How does a small helical protein grip a surface where greasy and charged groups sit side by side? Our target, the Holliday junction branch migration subunit RuvA from a candidate division WOR-3 bacterium, poses that problem. The site mixes leucines, prolines and aromatic rings with lysines and acids, and any polar group a binder buries needs a replacement for the water it loses.

Here is the target: MIEKLKGKILEKKPDSIILDYNNLGLKIFISLNTACRIGNVGSECELYTYLHLQKDEISLYGFYDEEERRFFILLTEISGVGPKGAINILSYFTPEEVREIIINKKAENLKKVPGIGPKKAEAIIFHLKDVFTEKKEYQQKRNELYENALKALMNLGLTKKEAETKLRKVKIENQSLEEIVKQALKE

And here is our starting minibinder, 69 residues long: GVEEFKRELQTLKNVRPEDLPAEFMRLVREFAANEKEENPEQAEEIPREAIYEAFEFYLEVREEMRRRQ

Predicted structure:
């Protein structure tokens, strides 16, 4: 629904901001990781967003990147882990760190997060283990396709840096190598 | 506790600017873990005031580093 928001930061706290979007002061809940990465009051920022709707409450959550938002959504799907629990986990760990914790079954690390006890930590690992197993295979196939596209762009005369920059803007999923290269050259 | 956390925050002044966010987050993680261990009854609510004060300090250090560059 609301995918991204760009605006000026009016107020900044470790767990939220007020963003000026076309003269609307929007309260956006964020992780501490995101709070540390965005600029100061008065600067412009762009956040990926998630609108959380409940019977009596509408809340807007903001994320530094798509991966943080994806992990937020995955975490909120776990019984007993709501939006606040997911934000707490992402305030303590980056998405990459969460992935490592899940793959290596390090429940001890998750228990350090406020509101995450032994039962929740094990439930989080159990639920997400299967997700990341499938993503690992998908990621390996995606990485292979990316490397081939990188080689193709370099064969066309781009430096490695230029090719990487071009490919950063291209969606790789469900596309042929030819389509990826064509899109990268247009971006 | 809080006083130890505040002392450890002072080390942020000596880190490289590129490492500052990660070091701040590490200190917050350690503080939260220690507080949870010593005060299990407050598992969901870590002292918000301590984190808010730490965040303000982090922003001051970040701004100081910007001025020196």
């Amino acid at each position: 629904m609301i995918e991204k928001l760009k605006g000026k930061i009016l107020e900044k706290k470790p767990d939220s901001i007020i963003l000026d979007y076309n003269n609307l002061g929007l309260k956006i809940f964020i992780s501490l990781n995101t709070a540390c990465r965005i600029g100061n009051v008065g600067s412009e920022c762009e956040l990926y967003t998630y609108l959380h709707l409940q019977k009596d409450e509408i809340s807007l959550y903001g994320f530094y990147d798509e991966e943080e938002r994806r992990f937020f959504i995955l975490l909120t799907e776990i019984s007993g882990v709501g939006p606040k629990g997911a934000i707490n986990i992402l305030s303590y760990f980056t998405p990459e760190e969460v992935r490592e914790i899940i793959i290596n079954k390090k429940a001890e690390n998750l228990k350090k997060v406020p509101g995450i006890g032994p039962k929740k930590a094990e439930a989080i690992i159990f639920h997400l283990k299967d997700v990341f197993t499938e993503k690992k295979e998908y990621q390996q196939k995606r990485n292979e396709l990316y490397e081939n596209a990188l080689k193709a762009l370099m064969n066309l005369g781009l430096t490695k840096k230029e090719a990487e920059t071009k490919l950063r803007k291209v969606k790789i999923e469900n596309q042929s190598l030819e389509e990826i290269v064509k899109q990268a050259l247009k971006e | 506790g809080v006083e130890e956390f505040k002392r450890e925050l002072q080390t942020l002044k000596n880190v490289r600017p590129e490492d500052l966010p990660a070091e701040f987050m590490r200190l917050v993680r350690e503080f939260a873990a220690n507080e949870k261990e010593e005060n299990p009854e407050q598992a969901e609510e870590i002292p918000r005031e301590a984190i808010y004060e730490a965040f303000e300090f982090y922003l001051e250090v970040r701004e100081e580093m910007r001025r020196r560059q």

Structures and outcomes are computed, not measured: each binding change reflects how a predictive model rates the variant's interface. Every step edits the best design so far, which we call the reference.

## Step 1: Two isoleucines

We begin with Glu35→Ile in the binder's helix 2 and Pro47→Ile in helix 3. The starting design cannot be placed reliably on the target, so their old contacts are unknown.

The pair scores far above the start and becomes the reference. Ile47 rests against target Pro114, while Ile35 finds no lasting partner. Replacing proline may also steady the helix, but we cannot divide the credit.

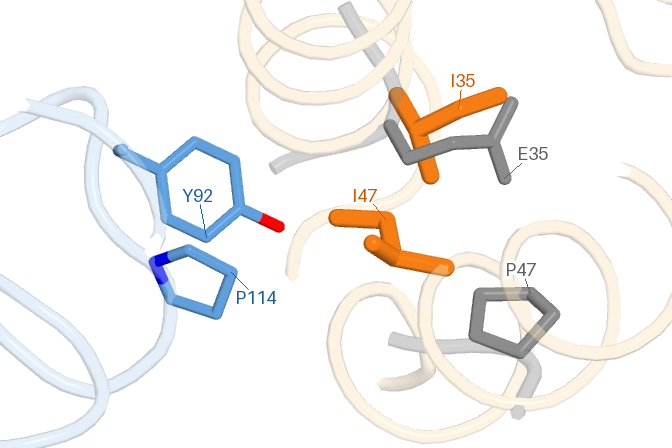
Pro47→Ile and Glu35→Ile with target Tyr92 and Pro114; old side chains are gray, new ones orange and target residues blue. Throughout, dashed lines are the polar contacts of just the one model drawn; only those that persist from model to model count as bonds in the text.

## Step 2: Position 59

Next comes Leu59→Glu, replacing a helix 3 leucine that only grazes target Lys12 and Asn40.

This scores above the reference, and we keep it. Glu59 lies against Lys12 and forms a salt bridge, so complementary charge is the likely benefit. Binder Arg62 also trades its hydrogen bond with target Asn40 for one with the backbone of target Arg37.

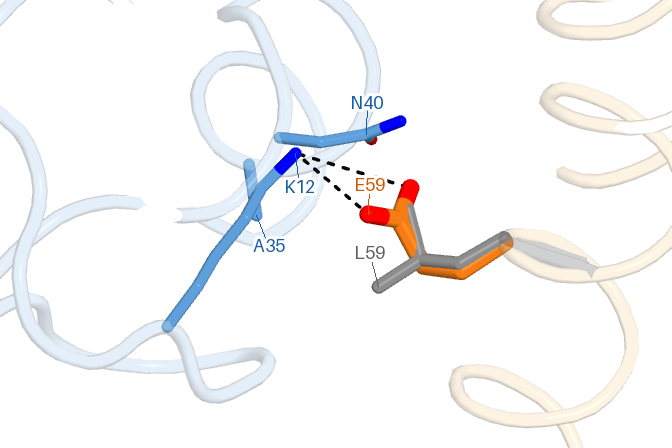
Leu59→Glu with target Lys12, Ala35 and Asn40.

## Step 3: A shorter acid

Glu59→Asp shortens the side chain that now leans on target Lys12 and pairs with its charge.

The variant scores below the reference, so glutamate stays. Aspartate keeps the salt bridge but loses the packing, suggesting that reach matters alongside charge.

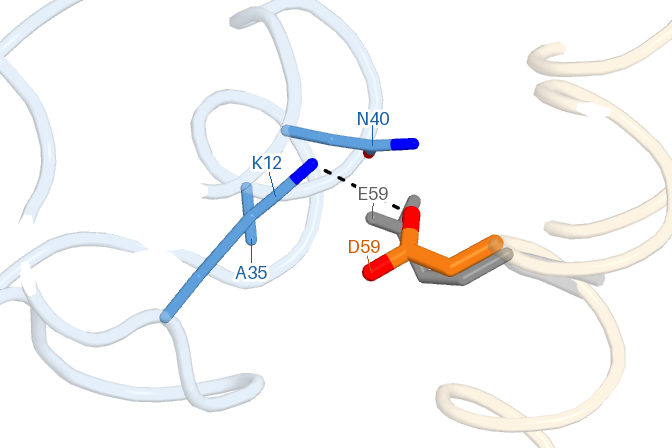
Glu59→Asp with target Lys12, Ala35 and Asn40.

## Step 4: Position 28

In helix 2, Val28→Thr swaps a methyl for a hydroxyl on a residue touching target Leu32 and Tyr92.

Threonine scores above valine and is carried forward. It touches only Leu32, but binder Ile51 picks up Tyr92, and binder Met25 leaves Leu32 while gaining target Asn33 and Phe93. The benefit may come from this repacking.

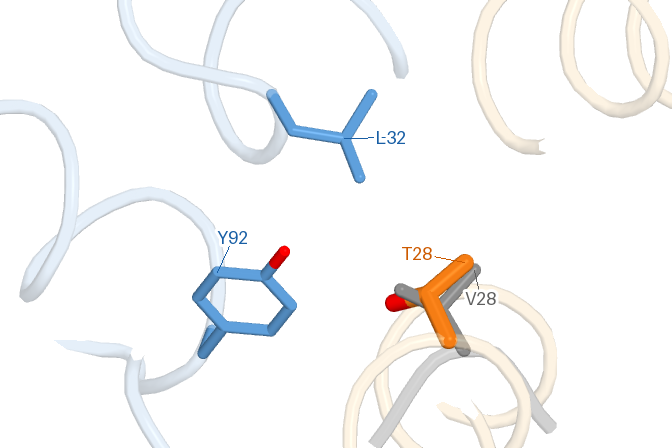
Val28→Thr beside target Leu32 and Tyr92.

## Step 5: Position 58

Tyr58→Ile replaces a helix 3 tyrosine that sits against target Cys36 and hydrogen-bonds to its backbone.

The result scores far below the reference and is dropped. Ile58 holds no stable contact, and binder Phe55 also loses Cys36, although binder Pro21 and Arg62 now touch it. Isoleucine presumably fits poorly because it lacks tyrosine's reach and hydroxyl.

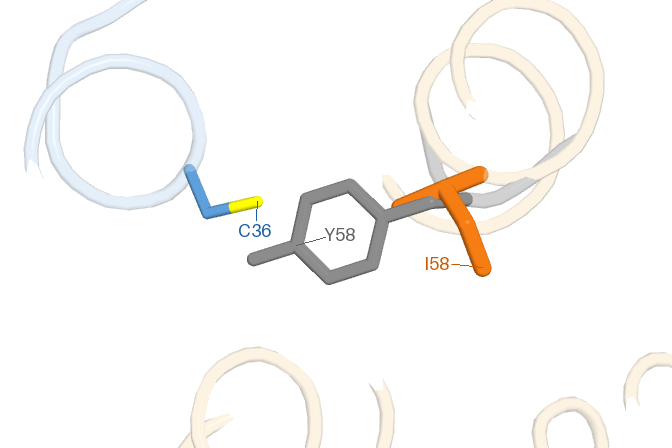
Tyr58→Ile beside target Cys36.

## Step 6: Position 66

Arg66→Ala trims a residue near the end of helix 3 that has no persistent contact with the target.

It scores below the reference, and arginine remains. Alanine has no partner either, while binder Arg62 stops packing against target Arg37. An indirect effect is possible, but the contacts at position 66 explain nothing.

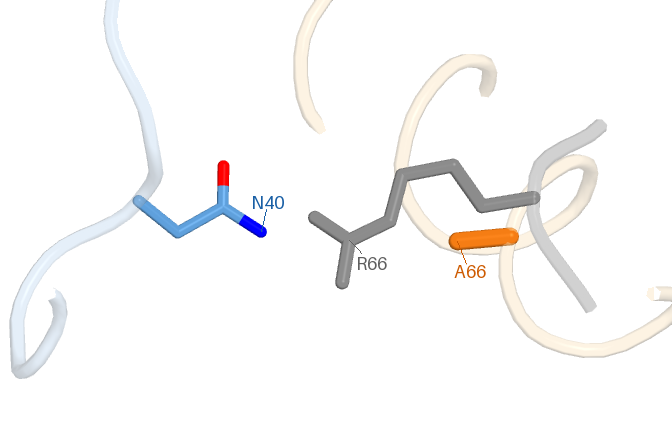
Arg66→Ala with target Asn40.

## Step 7: Positions 52 and 63

Now we combine Tyr52→Lys and Glu63→Thr in helix 3. The tyrosine covers target Lys13, Pro14 and Asp15, hydrogen-bonding to the last; the glutamate hydrogen-bonds to target Asn40.

Together they score below the reference, and neither is kept. Thr63 preserves the bond to Asn40, but Lys52 merely brushes Pro14. The missing ring is the likelier cause, though neither edit is tested alone.

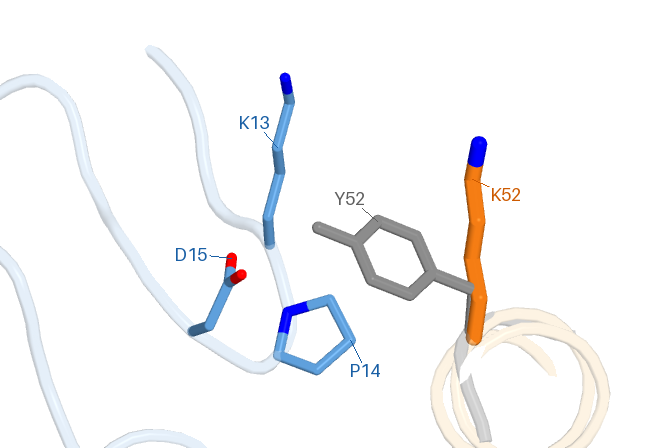
Tyr52→Lys with target Lys13, Pro14 and Asp15.

## Step 8: Position 29

Arg29→Tyr takes us back to helix 2. The arginine touches target Tyr92, Phe93 and the like-charged Lys112, hydrogen-bonds to the Tyr92 backbone, and forms a salt bridge with target Glu97.

Tyrosine scores far below the reference, so we discard it. It touches the same packing partners and bonds to the backbone of target Asn109, but the salt bridge and original hydrogen bond vanish, and binder Ile47 loses target Pro114. Those losses apparently outweigh any relief from charge repulsion.

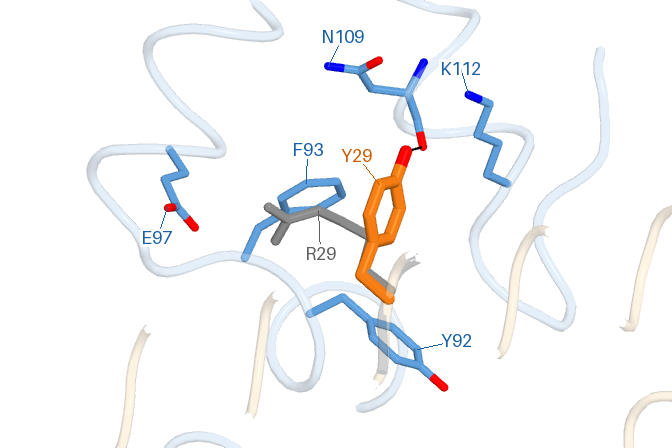
Arg29→Tyr among target Tyr92, Phe93, Glu97, Asn109 and Lys112.

## Step 9: Position 62

What about Arg62→Ala? This helix 3 arginine sits near the positive target Lys12, lies along target Arg37, and hydrogen-bonds to the target backbone at Cys36, Arg37 and Ile38.

The design scores far below the reference and is set aside. It no longer has a dependable docked position, which suggests that those backbone bonds help anchor the binder.

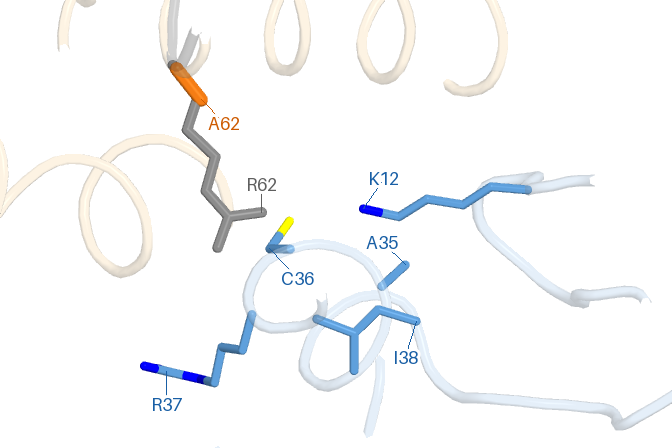
Arg62→Ala, overlaid on the reference pose, with target Lys12, Cys36, Arg37 and Ile38.

## Step 10: Positions 19 and 31

Asp19→Glu and Phe31→Ala change helix 2 residues that make no consistent contact with the target.

This variant scores about level with the reference, which stays unchanged. Neither new residue engages the target. Binder Pro21 and Met25 gain packing, while binder Ala32 loses target Pro114 and binder Lys36 loses bonds to the target backbone. Perhaps the changes cancel.

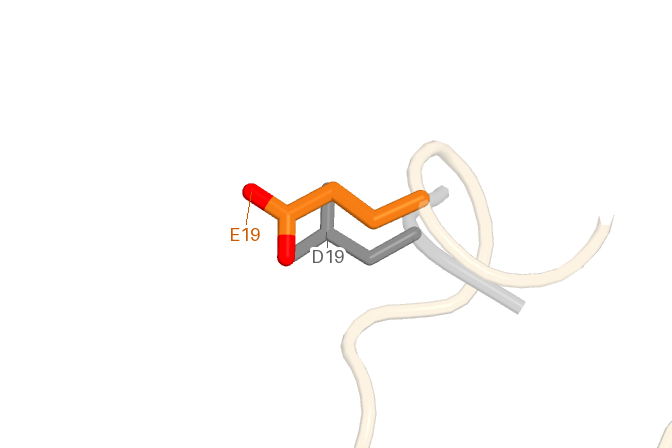
Asp19→Glu, with no target residue close enough to draw.

## Step 11: Positions 23 and 31

Phe31→Ala returns, this time with Glu23→Ser, also in helix 2. Neither original residue has a regular partner on the target.

The combination scores above the reference, and both edits go forward. The new residues still lack partners, but binder Pro21 gains target Cys36, and binder Met25 gains target Leu32 and Ser91. These are the gains of step 10 without its losses, which may explain the difference, although binder Glu63 loses its bond to target Asn40. How the edits cause this is unclear.

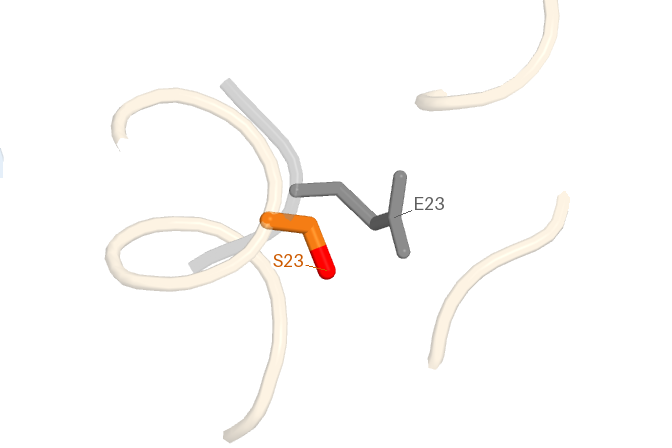
Glu23→Ser, with no target residue near enough to show.

## Step 12: Positions 25 and 44

Here we pair Met25→Val with Glu44→Lys. From helix 2, methionine spreads across target Leu32, Asn33 and Ser91 through Thr94; from helix 3, glutamate touches target Pro114.

Scoring far below the reference, the pair is rejected, and no reliable complex emerges. Valine may be too short to span that patch, or lysine may be repelled by target lysines near Pro114. We cannot separate the two.

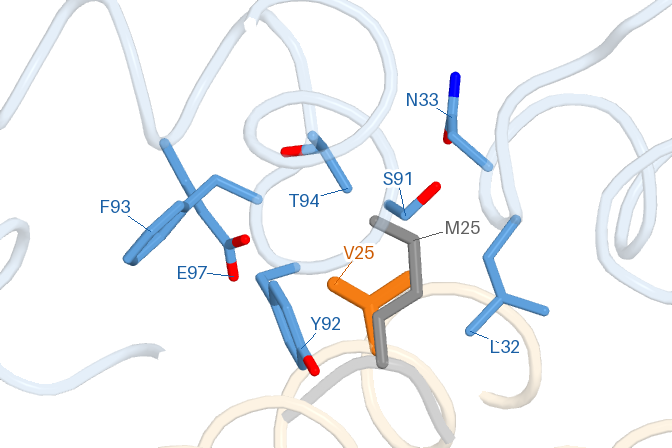
Met25→Val, overlaid on the reference pose, with target Leu32, Asn33 and Ser91 through Thr94.

## Step 13: Two amides

Pro21→Gln and Met25→Asn put amides into helix 2. Proline touches target Cys36 and Arg37, and methionine covers the patch we just saw.

The amides score below the reference and are not retained. Both hydrogen-bond to target Asn33, Gln21 through the target's backbone, and Gln21 still touches Cys36. Methionine's broad packing disappears, however, and the new bonds probably fail to repay it.

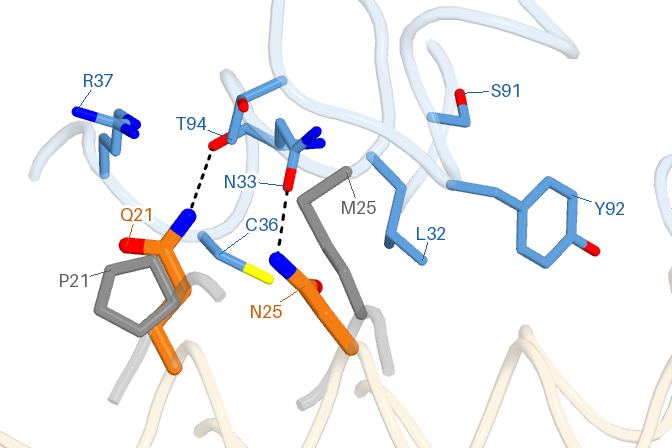
Met25→Asn and Pro21→Gln with target Leu32, Asn33, Cys36, Arg37 and Tyr92.

## Step 14: Positions 55 and 58

Phe55→Leu now joins Tyr58→Ile in helix 3. Phenylalanine nestles among target Lys12, Lys13, Pro14, Leu32 and Ala35, while tyrosine holds target Cys36.

This design scores far below the reference, so both rings stay. Leu55 gains Cys36 but loses the lysines, and Ile58 scarcely reaches Cys36. Since Tyr58→Ile was very costly alone, we learn little about leucine's share.

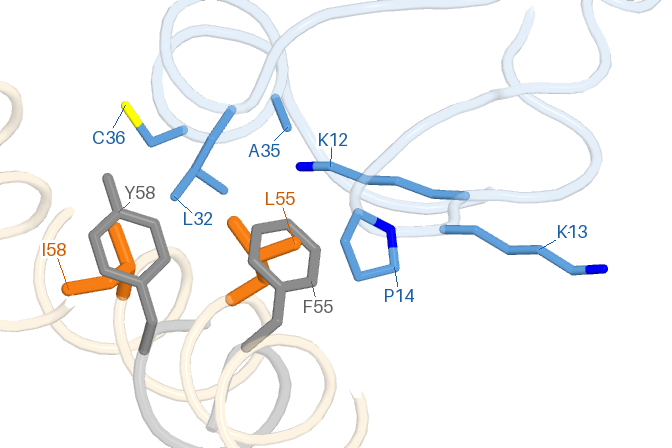
Phe55→Leu and Tyr58→Ile with target Lys12, Lys13, Pro14, Leu32, Ala35 and Cys36.

## Step 15: Positions 44 and 55

Glu44→Met accompanies Phe55→Leu here. The glutamate rests on target Pro114, and the ring spans the target's Lys12 to Pro14 stretch, Leu32 and Ala35.

We leave these behind, as they score far below the reference. Met44 makes no lasting contact, and Leu55 retains only Pro14. Leucine covers less of the target in both variants containing it, hinting that the ring fits better, but neither isolates that edit.

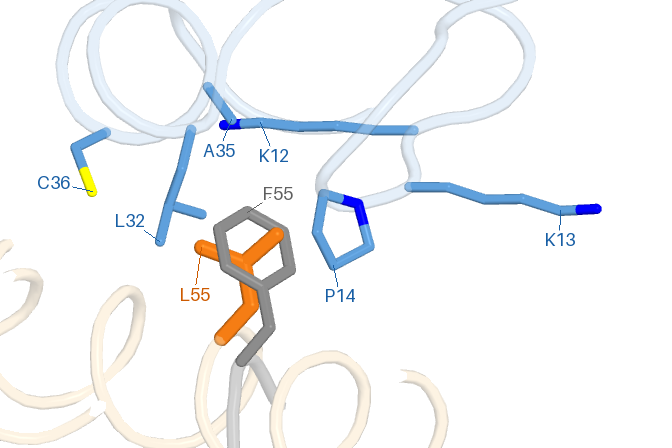
Phe55→Leu with target Lys12, Lys13, Pro14, Leu32 and Ala35.

## Step 16: Positions 58 and 62

Tyr58→Gly and Arg62→Val replace the side chains that hydrogen-bond to the target backbone between Cys36 and Ile38.

The variant scores far below the reference and is not adopted. Its placement becomes uncertain, plausibly because neither replacement can supply those bonds. Glycine may also loosen the helix.

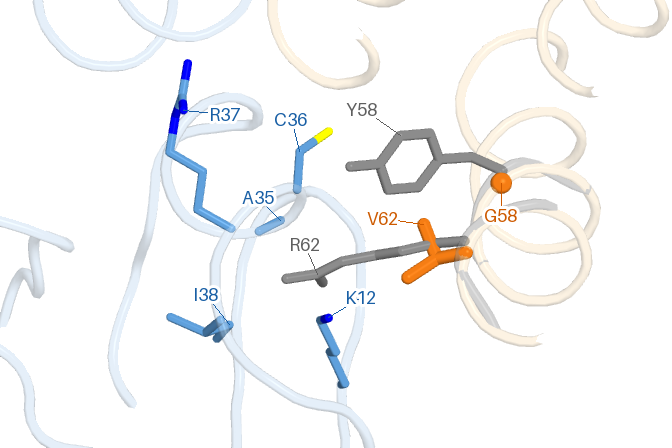
Arg62→Val and Tyr58→Gly, overlaid on the reference pose, with target Cys36, Arg37 and Ile38.

## What this target wants

The best design comes from step 11 and scores far above the start, with a confidently predicted interface. It carries Glu23→Ser, Val28→Thr, Phe31→Ala, Glu35→Ile, Pro47→Ile and Leu59→Glu.

Its sequence is: GVEEFKRELQTLKNVRPEDLPASFMRLTREAAANIKEENPEQAEEIIREAIYEAFEFYEEVREEMRRRQ

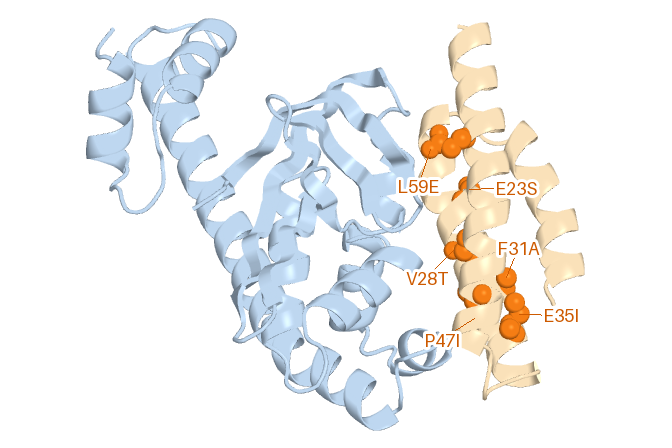
The final complex, with the target pale blue, the binder pale orange and side chains changed from the start as orange spheres.

The predictions favor two helices that pack broadly around target Leu32, flanked by polar anchors. On binder helix 2, that means a long, flexible Met25, a small Thr28, and an Arg29 that reaches target Glu97 and the Tyr92 backbone. Binder Lys36 adds bonds to the target backbone, though it is never edited.

On binder helix 3, they favor Tyr58 and Arg62 as long hydrogen-bond donors to the backbone around target Cys36, and glutamate over aspartate or leucine at position 59, facing target Lys12. Aromatic rings at binder positions 52 and 55 also seem preferred, although that evidence, like the case for Met25, comes from paired edits.

For predicted binding, avoid shortening the anchors, trading broad packing for small amides, or removing an arginine merely because a target lysine sits nearby.